The starting design was a 72-residue minibinder set against argininosuccinate lyase from Alphaproteobacteria, possibly a single domain of that protein.

Target sequence: MKKLLPAASAAALLAFQAPAFAEDLDFLLVNESSADLVEFNVSPASSDSWEENLLDGGYLAPGYEIGVLIADGATTCVYDIRGGFSDGSEAEDFGLDLCELGEYTFTD

Starting design: LSLFYKNGIYLNLYKMEKRPPDGGSKIVFEVEENKDGTFDIYVYRYDKDDELLSEEEYNVEKSEIWDFIHEQ

Computed backbone of the complex, before any changes:
């Protein structure tokens, strides 16, 4: 994708034309679980709290995927992810290298 | 463009897809905001070989986007 700078690896983080101020990260969020994803949080691993729910007013049904763009101006690759589901379950994953990860999947 | 933005983190509806359970055909959604606050949703249906089967355009209110997409 040429519209935004992709982040897949250290080599993929090298902008080959423009000076980078902060590198945008993108990945695909996939719901392969059996319940609707109704809460989705992403925050830098250095943060002591979750940021806002990115799915406020929406949801991601089983079998769907959606792009996530991190353009927060941070220089870190390391983030924490949380998902809240319609059945009341929750999944958390800490210390993810989103500069390398092209896809994150929630499963049962 | 993103519909859901907080502190520089976005959900990008230009990259939204329905994955079929058997890995067959897929549906790709593109969502574009209009100046009047409504949204155009383009629905592209592909076969298992990534050949375009159909292309449809709809106009919905912001509150209808998620249910519309999931009903396709």
């Amino acid at each position: 994708m040429k519209k935004l700078l992709p982040a897949a690896s250290a080599a993929a983080l090298l902008a080959f034309q423009a000076p980078a101020f902060a590198e945008d990260l993108d990945f695909l969020l996939v719901n392969e679980s059996s319940a609707d994803l109704v809460e989705f949080n992403v925050s830098p691993a250095s943060s002591d709290s979750w940021e806002e729910n990115l799915l406020d007013g929406g949801y991601l049904a089983p079998g769907y995927e959606i792009g996530v763009l991190i353009a927060d101006g941070a220089t870190t690759c390391v983030y924490d992810i949380r998902g809240g589901f319609s059945d009341g379950s929750e999944a958390e994953d800490f210390g993810l290298d989103l500069c390398e990860l092209g896809e994150y999947t929630f499963t049962d | 463009l993103s519909l859901f933005y907080k502190n520089g983190i976005y959900l990008n509806l230009y990259k939204m897809e329905k994955r079929p359970p058997d890995g067959g055909s897929k549906i790709v959604f593109e969502v574009e905001e209009n100046k009047d606050g409504t949204f155009d949703i383009y629905v592209y249906r592909y076969d298992k070989d990534d050949e375009l089967l159909s292309e449809e355009e709809y106009n919905v209110e912001k509150s209808e986007i998620w249910d519309f997409i999931h009903e396709q």

Nothing here was measured at the bench: all structures and outcomes came from computational prediction.

The binder's first strand and its flanking loops ran along the target, with binder G8, Y10, N12, K15, E17 and R19 making backbone hydrogen bonds to the stretch from target G63 to D72. Binder I9 and L11 lay against hydrophobic target residues, including L54, L55 and I70, while binder R19 formed salt bridges with target E32, E65 and E103. From the binder's helix, W66, D67, I69 and H70 met the region around target Y59 and Y64. All mutations below were made in the binder.

The first variant combined N12→E with F68→T and was a better predicted binder than the start. Like the asparagine, binder E12 hydrogen-bonded through its backbone to target G67, and its longer side chain also reached target L69. That added packing may have outweighed the cost of placing a negative charge near target D26. Position 68, in the helix, had no lasting contact before or after, though its share of the gain could not be separated. The pair became the running best.

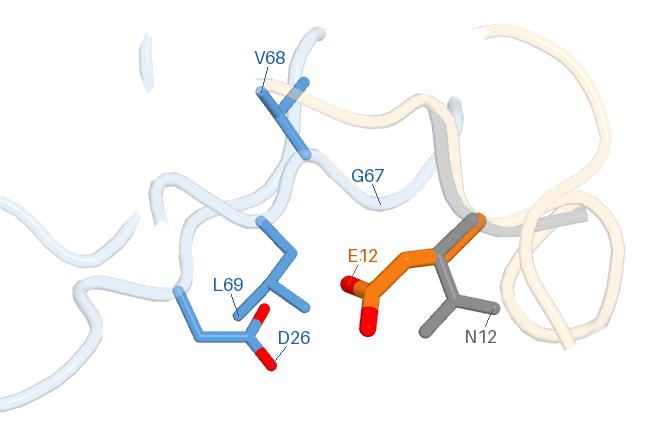
N12→E beside target D26, G67, V68 and L69, with the old side chain in gray, the new one in orange and target residues in blue. Each close-up shows one of several predicted models, with close polar atoms joined by dashes; the text follows the consensus of the predictions, so the two can differ.

S63→D left predicted affinity about where it was. Neither serine nor aspartate at this helix position engaged the target, so the new charge had no evident partner. The running best was unchanged.

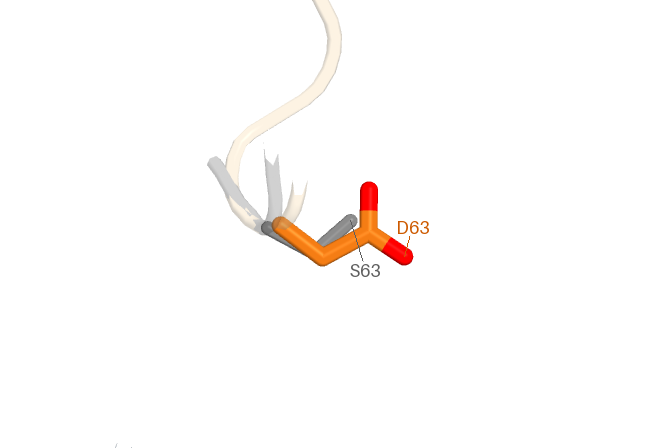
S63→D, with no target residue near enough to draw.

G8→Y, L11→Y and K18→M together were predicted to diminish binding severely, and the variant could not be placed reliably on the target. Binder G8 had made backbone hydrogen bonds to target A71 and D72, L11 had rested on target L54 and L55, and K18 had lain against target Y64. Bulky tyrosines may have crowded the close strand pairing, but no single mutation could be blamed. All three were dropped.

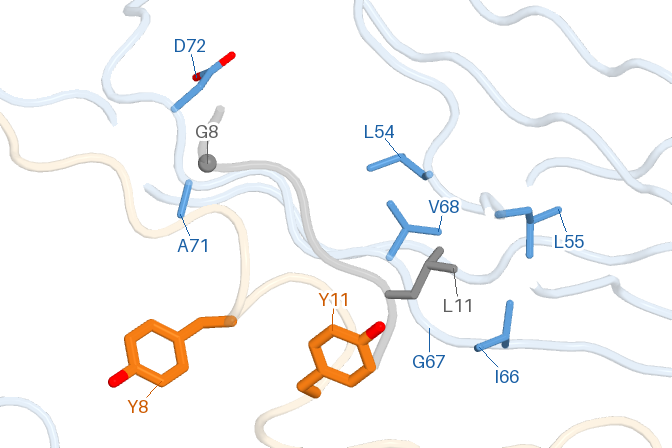
L11→Y and G8→Y, laid onto the earlier design's pose near target L54, L55, A71 and D72.

With L13→V and E30→V, the design was expected to be a weaker binder. Binder L13 had packed against target I66, which the shorter valine only grazed, although binder L11 picked up target F40. Binder position 30, in the second strand, stayed out of the interface. The cost could have come from thinner packing, from a β-branched residue sitting poorly in the loop, or from the strand mutation. Neither was kept.

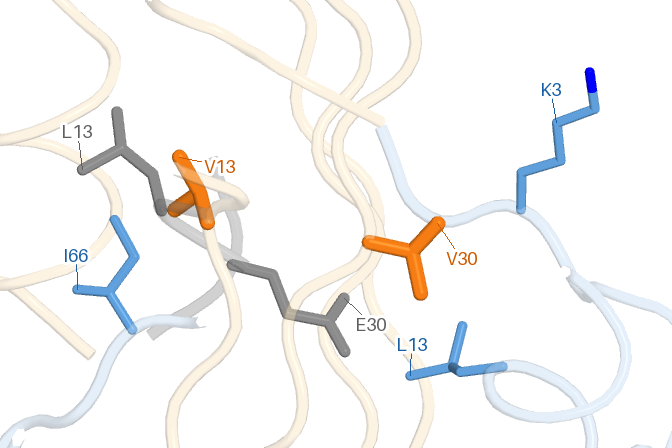
L13→V and E30→V, with target K3, L13 and I66.

Predicted affinity was higher for the variant carrying E17→K, P21→K, S25→I and I65→V. Only binder position 17 touched the target. Its glutamate had sat close to target E65, like charge against like, and lysine removed that pairing while keeping the backbone hydrogen bond and packing. Relief of repulsion was the likeliest explanation, though it was not tested alone. Elsewhere, binder L11 gained contact with target F40 and binder K15 lost its backbone bond to target G67. All four mutations entered the running best.

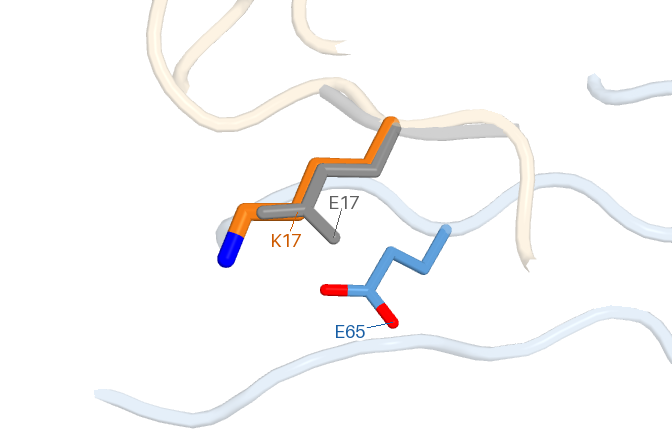
E17→K next to target E65.

K6→R with M16→A gave a poorer predicted binder. Arginine at binder position 6 preserved the lysine's salt bridge to target E52 but no longer leaned on target L54. Binder M16 had covered target Y64 and I66, whereas alanine just brushed target E65 and I66. Both loop positions gave up hydrophobic contact, a plausible source of the decline, and the variant was set aside.

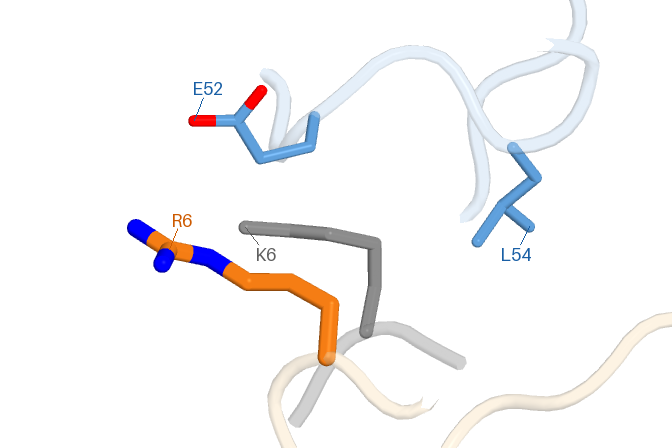
K6→R with target E52 and L54.

S63→D, tried on the updated running best, again made no appreciable difference to predicted binding. The position still had no stable contact with the target, and serine stayed.

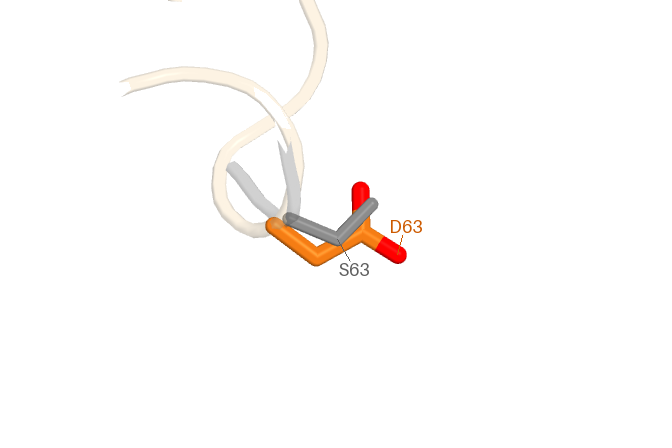
S63→D in the updated design, with no target residue within drawing range.

The set Y10→E, P20→I, W66→F and H70→R was predicted to diminish binding. Binder E10 kept the backbone bond to target L69 but lost the packing that the tyrosine ring had supplied. The smaller binder F66 still met target G58 and Y59, but not L55 or I66. Binder R70 found a salt bridge with target D36 while giving up histidine's hydrogen bonds to target Y59 and A61. Position 20 made no contact. The new salt bridge and small gains elsewhere apparently did not repay these losses, and none of the mutations was retained.

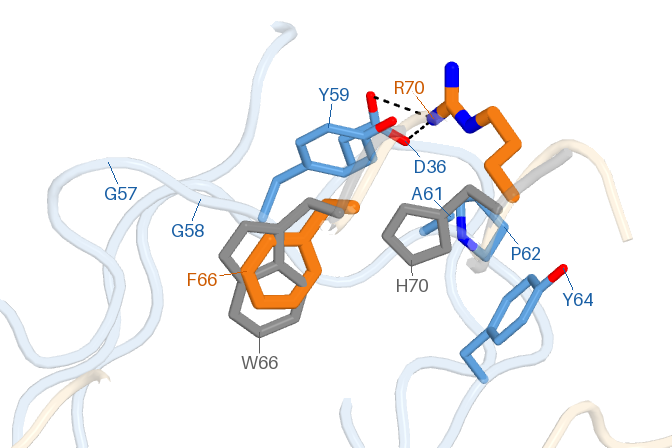
H70→R and W66→F among target D36, G58, Y59, A61 and Y64.

V60→A, S63→D and E71→Q yielded a design of much the same predicted affinity. These binder positions, one in the fourth strand and two in the helix, had no persistent contact with the target in either form. The running best stood.

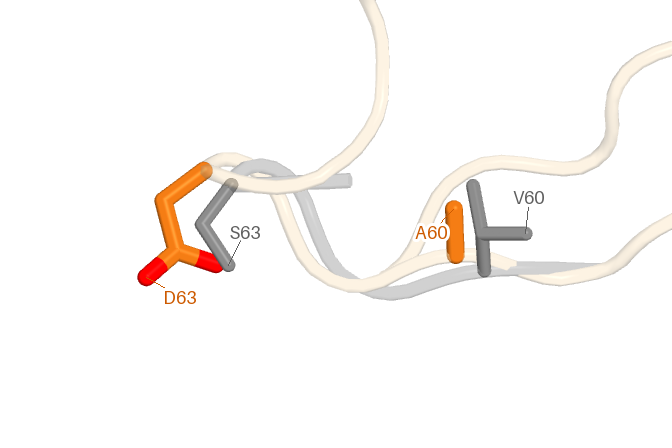
V60→A and S63→D, with no target residue close enough to show.

Y14→L, D49→N and E57→I were likewise expected to leave binding about level. None of these residues engaged the target directly. Binder E12 and K15 gained hydrogen bonds to the backbone of target V68 and G67, respectively, while binder M16 slipped off target Y64 and binder W66 off target I66. The shifts may have offset one another, and the mutations were not carried forward.

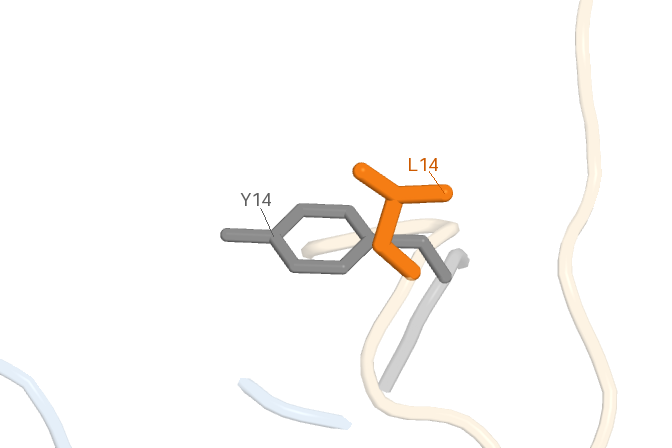
Y14→L, with no target residue near enough to appear.

K6→F, K15→T and M16→I were together predicted to boost binding. Binder F6 lost the salt bridge to target E52 and only skimmed target E51. Binder T15 traded a salt bridge with target D26 for a hydrogen bond to the backbone of target G67. Binder I16 stayed on target I66 but left Y64, and binder W66 shifted from target L55 to L60. The lost salt bridges were evidently dispensable in this combination, and the β-branched threonine and isoleucine may have favored the extended backbone that runs along the target strand. This variant became the running best.

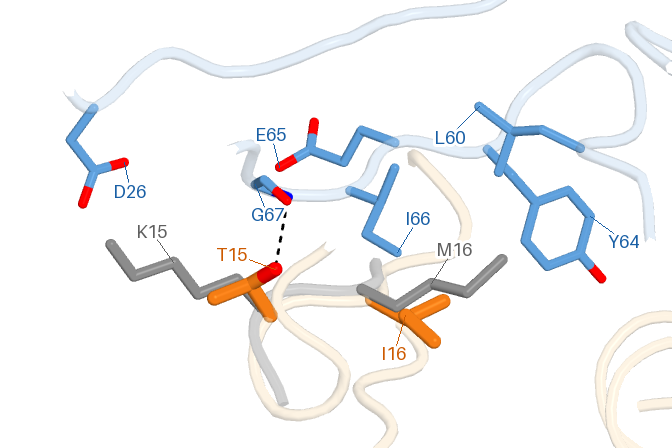
K15→T and M16→I near target D26, Y64, I66 and G67.

Predicted affinity was far lower with L3→M, F6→T, R19→M and H70→E, and no dependable bound arrangement emerged. Binder L3 and F6 had made little or no contact. Binder R19, however, had paired with target E32, E65 and E103, which neutral methionine cannot do, and binder H70 had hydrogen-bonded to target Y59 and A61. Those two replacements were the main suspects, the more so because both made the binder more negative against an acidic target. The variant was discarded.

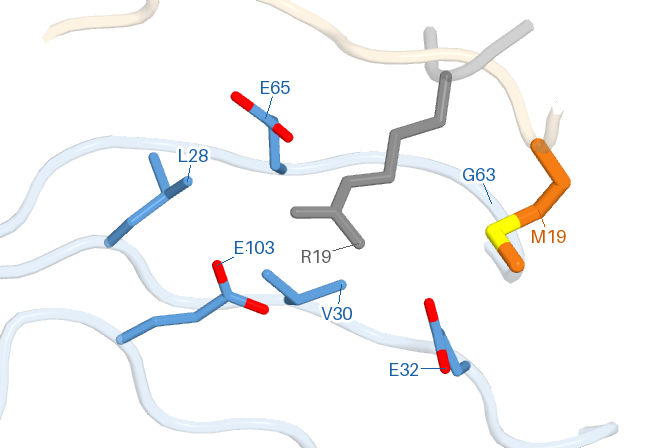
R19→M, laid onto the earlier design's pose near target V30, E32, E65 and E103.

The lone reversion I16→M was expected to be a weaker binder. Methionine regained target Y64 alongside I66, and binder W66 moved back from target L60 to L55. Touching more of the target was therefore no advantage at position 16. This isolated a preference for isoleucine, perhaps because it is less flexible or lets the tryptophan settle better, and I16 remained.

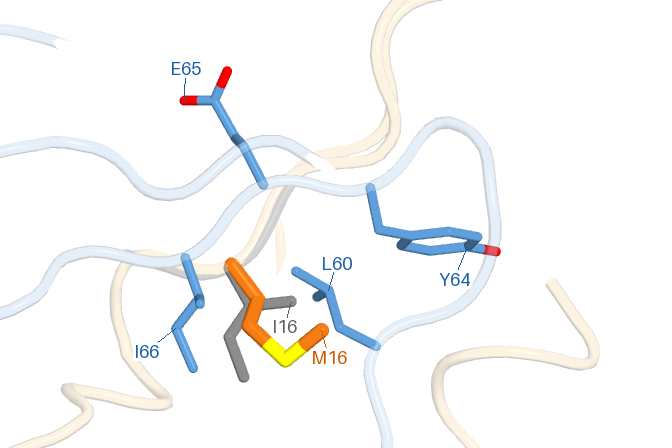
I16→M with target L60, Y64, E65 and I66.

L13→P on its own gave a better predicted binder. By this stage binder L13 had only marginal contact with target I66, and proline had no consistent contact at all, while binder F6 came to rest on target L54. Direct packing at position 13 could not explain the gain. Proline may have held the loop in a suitable bend, which would also fit the earlier decline with valine if backbone shape matters more here than side-chain reach. P13 joined the running best.

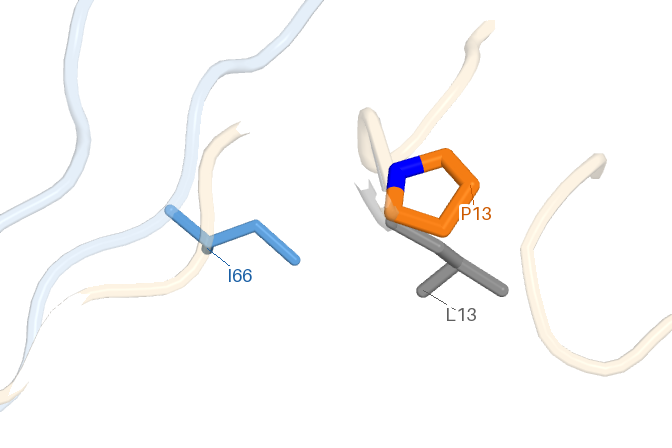
L13→P near target I66.

H70→I was predicted to diminish binding drastically, leaving no credible placement on the target. Binder H70 had nestled among target Y59, L60, A61 and Y64, hydrogen-bonding to Y59 and to the backbone of A61. Isoleucine offers neither a flat ring nor polar side-chain atoms. Together with the earlier variants carrying arginine and glutamate there, this suggested that the site needed histidine's combination of shape and hydrogen bonding. H70 was retained.

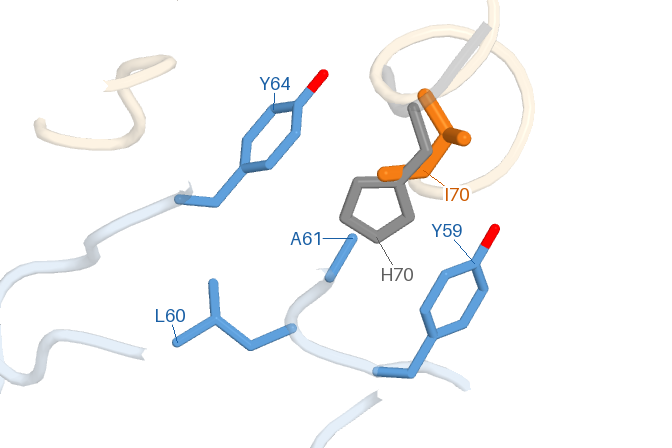
H70→I with target Y59, L60, A61 and Y64.

I16→T with R19→G produced a much poorer predicted binder. Glycine at binder position 19 lost the salt bridges to target E32, E65 and E103, the packing on target V30 and the backbone bond to target G63. Binder T16 left target I66 and took over the backbone bond to target E65 from binder K17, while binder T15 lost its bond to target G67, as though the loop had slipped out of register. Removing the arginine probably mattered greatly, but the threonine may have contributed. Both mutations were rejected.

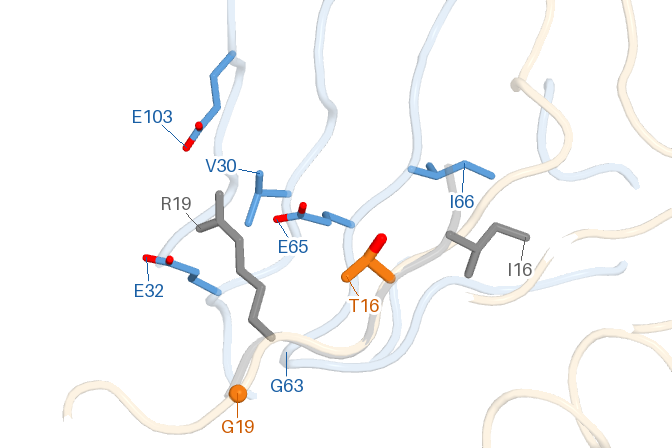
R19→G and I16→T with target V30, E32, G63, E65, I66 and E103.

With E12→W, predicted affinity was far lower. Tryptophan kept the backbone bond to target G67, packed against target G67, V68 and L69, and removed the like-charge pairing with target D26. It lost, however, the hydrogen bond that binder E12 had by then formed to the backbone of target V68. That loss, or the bulk of the indole, may have been responsible, though the contacts did not fully account for so large a drop. E12 stayed.

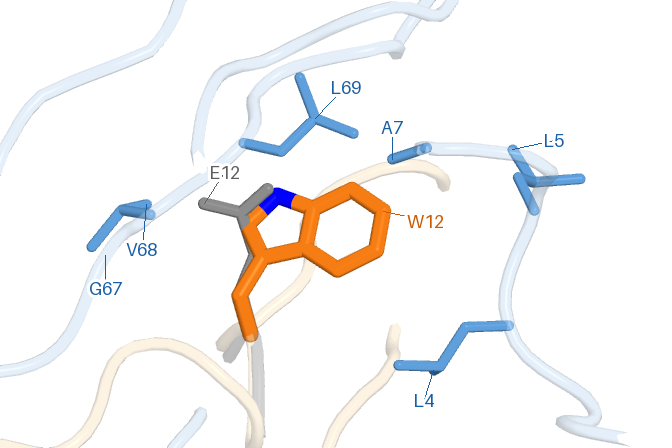
E12→W, with the old binder laid onto the new pose, near target L4, L5, A7, G67, V68 and L69.

The best design overall was the running best established by L13→P. It carried K6→F, N12→E, L13→P, K15→T, M16→I, E17→K, P21→K, S25→I, I65→V and F68→T. It was expected to be a far stronger binder than the start, and its interface was predicted with confidence.

Final design: LSLFYFNGIYLEPYTIKKRPKDGGIKIVFEVEENKDGTFDIYVYRYDKDDELLSEEEYNVEKSEVWDTIHEQ

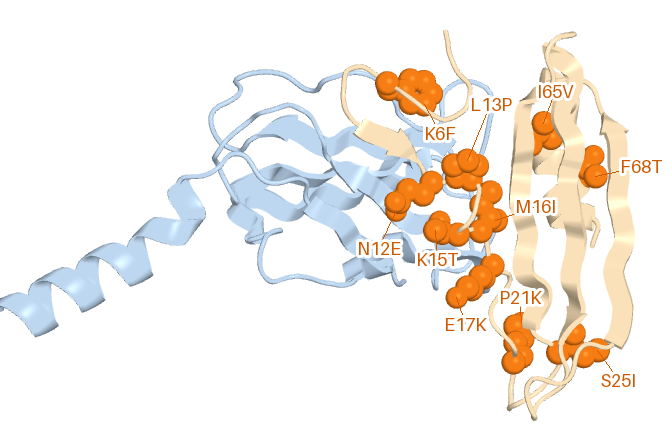
The whole final complex, with the target in pale blue, the binder in pale orange and side chains that differ from the start as orange spheres.

For this target, the predictions favored a binder that pairs its backbone with the stretch from target G63 to D72, through binder positions 8, 10, 12, 17 and 19. Along it, the best design kept glycine at 8 and tyrosine at 10, with aliphatic I9 and L11 against target L54, L55, I66 and I70. The binder's loop did best with hydrogen-bonding glutamate at 12, proline at 13 and isoleucine at 16. Lysine at 17 and arginine at 19 suited the acidic patch of target E32, E65 and E103, although the support for them, as for F6 and T15, came from grouped mutations. On the binder's helix, the predictions favored histidine at 70 for hydrogen bonding and packing around target Y59 and A61, with tryptophan at 66 beside it.

The predictions argued against replacing binder H70 or R19, putting tryptophan at 12 or tyrosines at 8 and 11 together, and exchanging I16 for a smaller or more flexible residue. Mutations at binder positions 14, 49, 57, 60, 63 and 71, which lacked lasting target contacts, offered no predicted gain.